Target, thioredoxin-dependent peroxiredoxin from Glycomyces: MDTGDTAPAFTLADETGTPRSLDELLESGPVVLFFYPQAMTPGCTAEACHFRDLAADFQAAGATPVGISTDTVDRQAAFAAKHSFGYPLLSDPEGKIAEAFDVRRKLGIVGTKRKTFVIGEGRTVLGAFKSELNMNAHADKALELLKSR

Starting antibody Fv, numbered sequentially along each chain: VH: DVQLQESGPSLVKPSQTLSLTCSVTGDSITRGHWSWIRKFPGNRLEYMGYVDYNGRTNYNPSLKSRISITRDTSKNQYYLDLNSVTTEDTATYYCANGFLGYWGQGTLVTVSA VL: DIVLTQSPATLSVTPGNSVSLSCRASQSVEMFFHWYQQKSHESPRLLIKFKSTLASGIPSRFSGSGSGTDFTLSINSVETEDFGMYFCQQNFSKITTFGGGTKLEIK

Structure prediction before any mutation:
Amino acid sequence: MDTGDTAPAFTLADETGTPRSLDELLESGPVVLFFYPQAMTPGCTAEACHFRDLAADFQAAGATPVGISTDTVDRQAAFAAKHSFGYPLLSDPEGKIAEAFDVRRKLGIVGTKRKTFVIGEGRTVLGAFKSELNMNAHADKALELLKSR
Amino acid sequence: DVQLQESGPSLVKPSQTLSLTCSVTGDSITRGHWSWIRKFPGNRLEYMGYVDYNGRTNYNPSLKSRISITRDTSKNQYYLDLNSVTTEDTATYYCANGFLGYWGQGTLVTVSA
Amino acid sequence: DIVLTQSPATLSVTPGNSVSLSCRASQSVEMFFHWYQQKSHESPRLLIKFKSTLASGIPSRFSGSGSGTDFTLSINSVETEDFGMYFCQQNFSKITTFGGGTKLEIK
């Protein structure tokens, strides 16, 4: 799944148990969908908090950050409650959406790859960013792309 | 722990507006979404609608011309207004959080001349 | 609108026996399917969320199964405190709908 591809449609529960579809999320502008391996780990926490800390910049760009992992709704809820992210955290416990975005880790390794997609109108992927070690790169590069348009 | 409590009149005349308050403690109504549900005589449940964390609403289409759900985040309260009631609106009204894991005690509202 | 049809309308059981309650959706609700219990003079209580996950504080004699359009609530070794109404609920669509209920009563 790369720039120019059409992202798959999906509906997943967010941290409140509310169904969220990609098409509905796109009604408010571009979606920055960031996959992370596991809620409440230091790396995922740093990444998700950086998206939160840039909330004003994403709002000015007309874009919505959306986190996604294979954690249950209950674990995503605990993660959001601890850090007050202010954006949806989606639960993909069977990894079906991770597989559809080609971010499923290899057999024998749990969780998803750390990858971020900027998705626009018609579910068109505008950009995709992969970094396992630079937790700030995902939000920073997504904003850079959104500002260059 | 989260607690919800309904308050308002138990008797409303036909054609008037039914107005109820839900008071929430143990959580902020600025998180998640917050619902109204009613139970008719005969044990039929009807979901009426919700207000979300941004103050946006979504209503049951069967009620959308008559229903309004609003909130006051400073009081941690949200409200139901149902216009132009008839005797068919007689029901027990519940407030609940968006996942419906926490419910108020319910309040019976009778619509009668 | 997604219609949920519960069956049977009434189920009589002797305490100690096991029962299953059925709910059928008019279209797939994926995992957005839940079960509630309501005893007389009480508010509904969430039993099972997302098809099969027990809600907090719910005894393990309750279990949920099924997928897509066909769902089952099972109660292993019914206790006297289990009698009452049971409702299924879907929140796949923006507006939640409930089933008509199954009354579980003593035989």

Every structure and every effect on binding described here was predicted by computation, not measured.

## Design 1

Changing G to Y at heavy position 32, F to H at heavy position 99 and F to W at light position 32 greatly reduced predicted binding. In the parent sequence, light F32 in CDR-L1 lay against target T11, L12, A13 and P19, a patch of strand residues. Heavy F99 in CDR-H3 rested on target G17, and heavy G32 in CDR-H1 grazed target T16. The variant could not be placed reliably on the target. The two larger side chains may have crowded the interface, but no single change could be blamed.

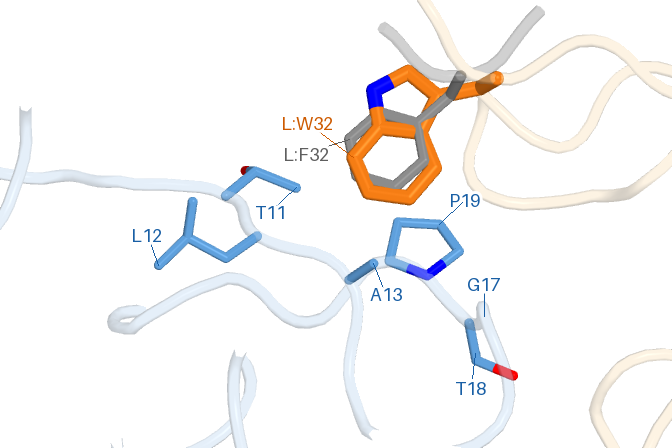
F to W at light position 32, with the old side chain in gray, the new one in orange, and target T11, L12, A13, G17, T18 and P19 in blue. Throughout, dashed lines are the polar contacts of just the one model drawn; the description keeps to bonds found in a majority of the models.

## Design 2

With F to D at heavy position 99 and K to T at light position 49, the antibody was expected to be a much weaker binder. Light K49, a framework residue, had formed a salt bridge with target D74, while heavy F99 had covered target G17. No dependable complex emerged. Threonine could not supply the positive charge, and aspartate put a charge that is costly to bury in place of a nonpolar ring, so either change could have contributed.

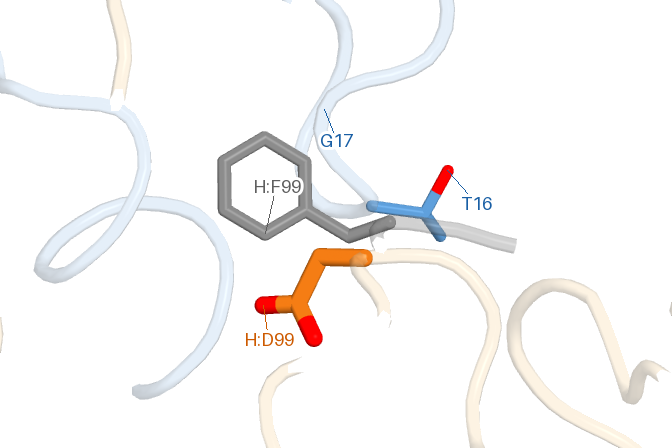
F to D at heavy position 99, beside target T16 and G17.

## Design 3

G to N at heavy position 32, paired with F to L at light position 32, was predicted to be damaging. Heavy N32 only brushed target T16, as glycine had. Light L32 made marginal contact with target T11, A13 and P19, where the ring had packed firmly.

Elsewhere, heavy R56 gained a hydrogen bond to target S28, light M31 met target E94, and light N91 settled against target P19. These gains did not compensate, probably because leucine covered the strand patch less well than a broad, flat ring.

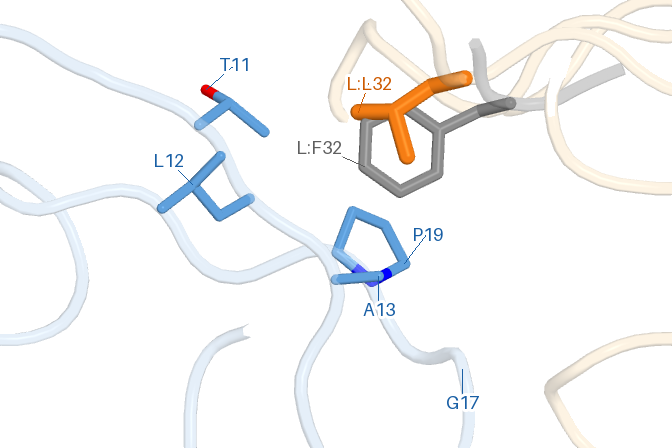
F to L at light position 32, with target T11, L12, A13, G17 and P19.

## Design 4

On its own, F to I at light position 32 sharply reduced predicted binding. The parent's ring had spanned target T11, L12, A13 and P19, whereas the isoleucine variant had no trustworthy bound arrangement. Hydrophobicity alone therefore seemed insufficient here. Isoleucine is shorter and branches next to the backbone, which likely made it a poor match for this surface.

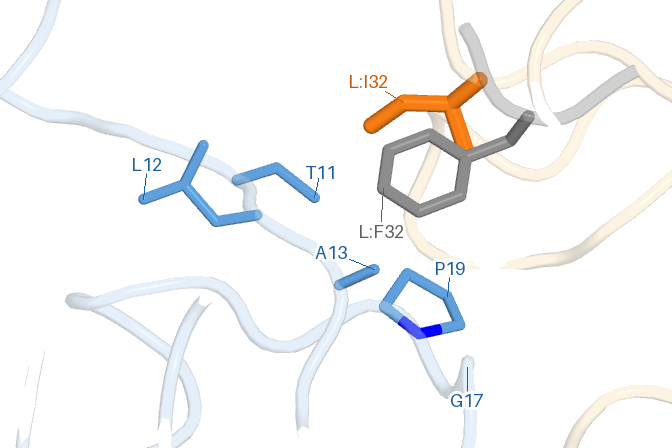
F to I at light position 32, near target T11, L12, A13, G17 and P19.

## Design 5

Changing N to S at light position 91, in CDR-L3, gave what was expected to be a weaker binder. The asparagine had formed a hydrogen bond to the backbone of target G17. Serine lost that bond and only skimmed target P19. Glycine leaves its backbone accessible to a polar partner, but the serine side chain was probably too short to reach it.

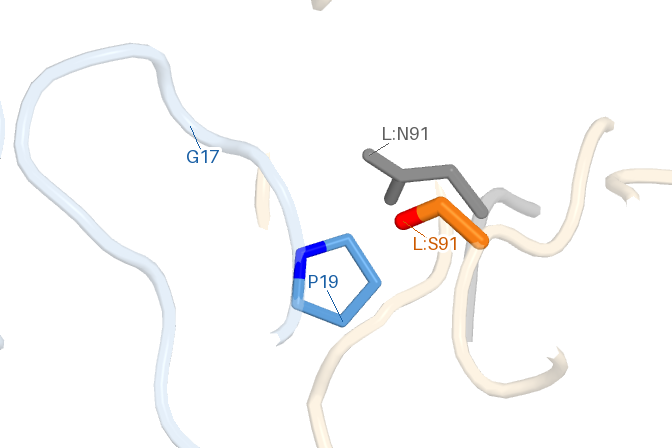
N to S at light position 91, with target G17 and P19.

## Design 6

N to K at light position 91 was predicted to be severely damaging. The parent's hydrogen bond to the target G17 backbone had no identifiable replacement, because the complex could not be modelled with confidence. Lysine can donate hydrogen bonds, but its length and charge may have been hard to accommodate. Together with the serine result, this suggested a need for a neutral polar group with the reach of asparagine.

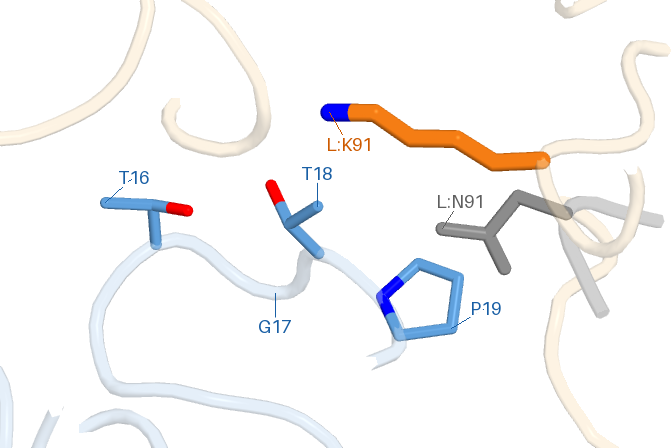
N to K at light position 91, alongside target T16, G17, T18 and P19.

## Design 7

This design combined Y to D at heavy position 53, F to I at light position 50 and N to Y at light position 91, and predicted binding was greatly reduced. Heavy Y53 in CDR-H2 had donated or accepted a hydrogen bond with target R20, light F50 in CDR-L2 had leaned on target A13 and V73, and light N91 had engaged the target G17 backbone. The variant found no convincing placement. Disturbing these separate contacts together was a plausible cause, though their shares could not be separated.

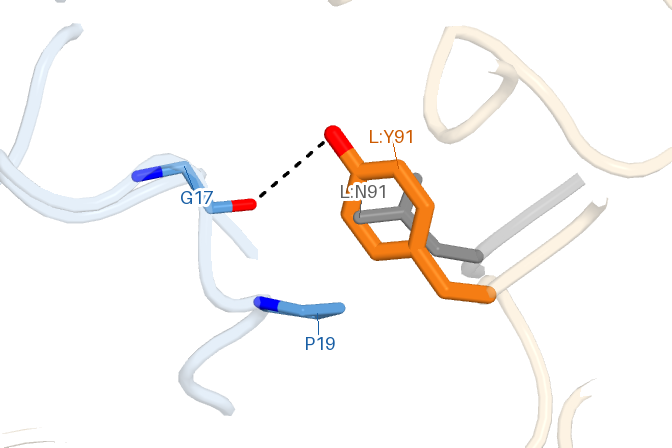
N to Y at light position 91, next to target G17 and P19.

## Design 8

A single change, Y to K at heavy position 53, improved predicted binding. The tyrosine's hydrogen bond to target R20 gave way to a salt bridge between lysine and E15, in a target loop. A flexible, positively charged side chain apparently gained more from this acidic neighbour than tyrosine had from the arginine. This design became the parent sequence.

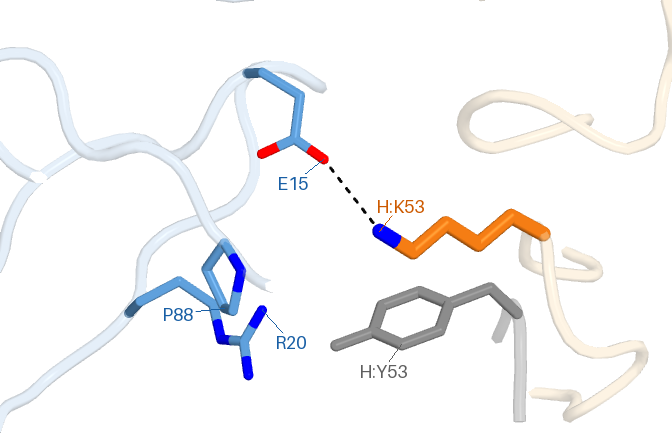
Y to K at heavy position 53, with target E15, R20 and P88.

## Design 9

After K to P at heavy position 53 and F to M at light position 32, a far weaker binder was expected. Proline gave up the salt bridge to target E15 and made no lasting contact of its own. Light M32 still lay on target T11, L12 and A13 but no longer on P19, while light M31 picked up a contact with target E94. The missing charge pair and the reduced coverage of the strand patch probably both mattered, and proline may also have strained CDR-H2.

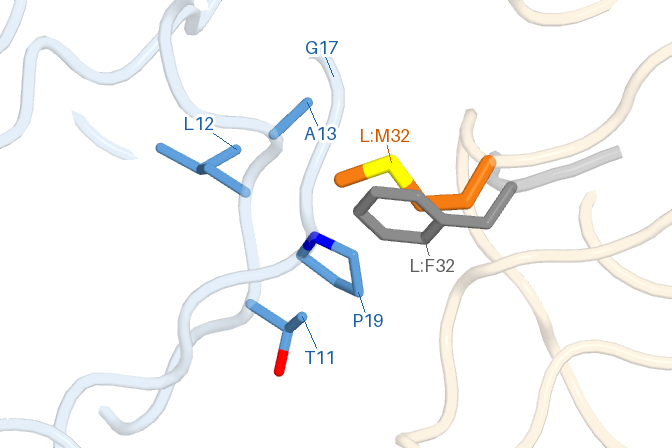
F to M at light position 32, beside target T11, L12, A13, G17 and P19.

## Design 10

Together, G to D at heavy position 32, H to W at heavy position 33 and F to Y at light position 32 were predicted to be highly damaging. In the parent sequence, heavy G32 lay just within reach of target T16, heavy H33 sat against target T18, and light F32 covered the strand patch. No reliable structure showed what the new residues did. Each added bulk, so crowding was possible, but the effect of the extra hydroxyl at light position 32 was not isolated.

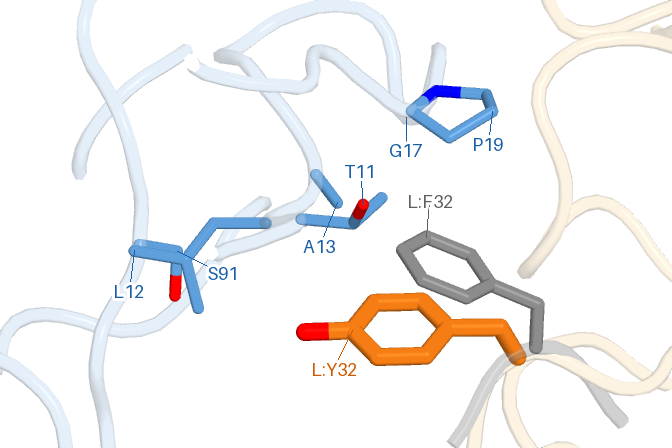
F to Y at light position 32, with target residues T11, L12, A13, G17, P19 and S91.

## Design 11

The changes were F to Y at heavy position 99, K to T at light position 49 and F to L at light position 50. Predicted binding was strongly reduced. In this parent, heavy F99 contacted target T16 and G17, light K49 paired with target D74, and light F50 lay over target A13 and V73. The variant's position on the target was uncertain. It shared the loss of light K49 with design 2, which suggested that the salt bridge mattered, although other changes accompanied it both times.

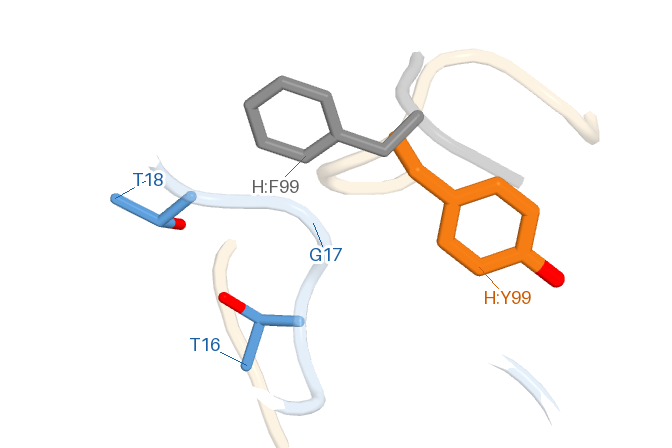
F to Y at heavy position 99, overlaid on the parent's bound arrangement, with target T16, G17 and T18.

## Design 12

Changing H to D at heavy position 33 and F to S at light position 92 reduced predicted binding. The histidine had rested on target T18 and the phenylalanine on target T11, and neither replacement kept a consistent contact.

The antibody also shifted, losing the salt bridge from heavy K53 to target E15 and the hydrogen bond from light N91 to target G17. Light M31 now met target L12, and light K51 formed a salt bridge with target E94 but came close to the like charge of target K96. The new arrangement seemed a poor trade for the old one.

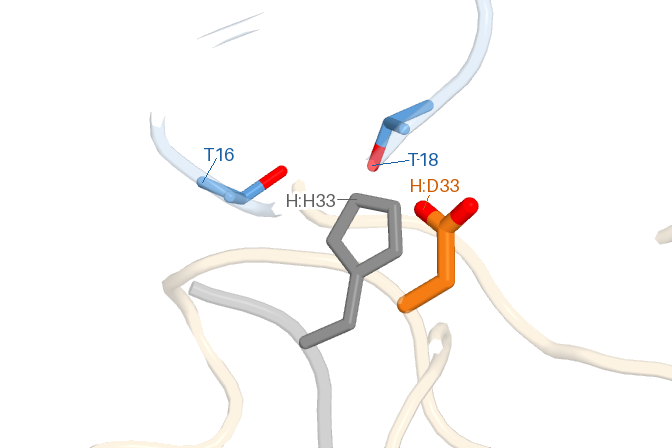
H to D at heavy position 33, near target T16 and T18.

## Design 13

H to N at heavy position 33, with G to L at heavy position 98, was predicted to be advantageous. Where histidine had simply pressed against target T18, asparagine formed a hydrogen bond to it, a natural pairing for an amide and a threonine. Heavy position 98, in CDR-H3, had no persistent target contact before or after, and heavy R31 gained a contact with A81 in a target helix.

The hydrogen bond was the most direct explanation, but leucine may have helped by shaping CDR-H3. Both changes were carried into the parent sequence.

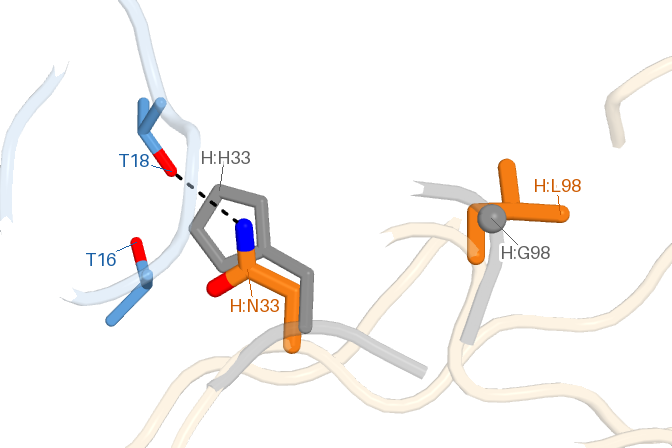
H to N at heavy position 33 and G to L at heavy position 98, with target T16 and T18.

## Design 14

With R to H at heavy position 31, F to V at heavy position 99 and L to F at heavy position 100, the antibody was expected to be a stronger binder. Heavy H31 kept the contact with target A81. In the parent sequence, heavy F99 had reached target T16, G17, V73 and A77, and the smaller valine retained only T16 and G17. Heavy F100 lay against target D74 and A77, whereas leucine had made no stable contact.

Moving the ring one position along CDR-H3 may have let neighbouring residues cover the target loop and helix more comfortably than one had. No change was tested alone, and all three were kept.

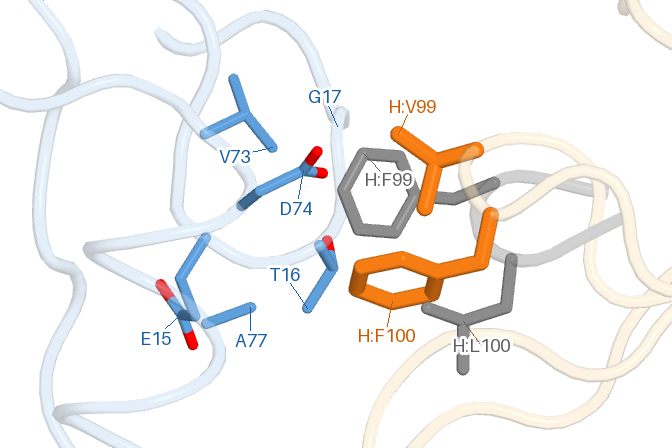
F to V at heavy position 99 and L to F at heavy position 100, with target E15, T16, G17, V73, D74 and A77.

## Final sequence and target preferences

Design 14 was the best overall, with predicted binding greatly improved over the start and a confidently modelled interface. It carried heavy H31, N33, K53, L98, V99 and F100 with the original light chain.

Final sequence: VH: DVQLQESGPSLVKPSQTLSLTCSVTGDSITHGNWSWIRKFPGNRLEYMGYVDKNGRTNYNPSLKSRISITRDTSKNQYYLDLNSVTTEDTATYYCANLVFGYWGQGTLVTVSA VL: DIVLTQSPATLSVTPGNSVSLSCRASQSVEMFFHWYQQKSHESPRLLIKFKSTLASGIPSRFSGSGSGTDFTLSINSVETEDFGMYFCQQNFSKITTFGGGTKLEIK

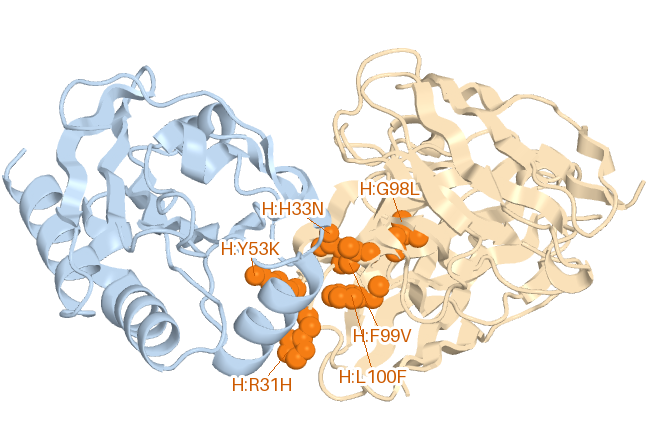
The final complex, with the target in pale blue, the antibody in pale orange and the side chains that differ from the start as orange spheres.

On the light chain, the predictions favored phenylalanine at position 32 over target T11, L12, A13 and P19, and asparagine at position 91 for the target G17 backbone. Single changes supported both. With less direct evidence, they favored a positive charge at light position 49 for target D74 and an aromatic ring at light position 50 for target A13 and V73.

On the heavy chain, the clearest preference was lysine at position 53, opposite target E15. Combined changes also favored a neutral amide at heavy position 33 for target T18, a compact nonpolar residue at heavy position 99 for target T16 and G17, and a ring at heavy position 100 for target D74 and A77, with heavy H31 against target A81.

The predictions argued against aliphatic replacements for light F32, and against serine or lysine in place of light N91. Designs that put aspartate at heavy position 32, 33, 53 or 99, enlarged heavy G32 or light F32, or removed light K49 also had reduced predicted binding, though always alongside other changes.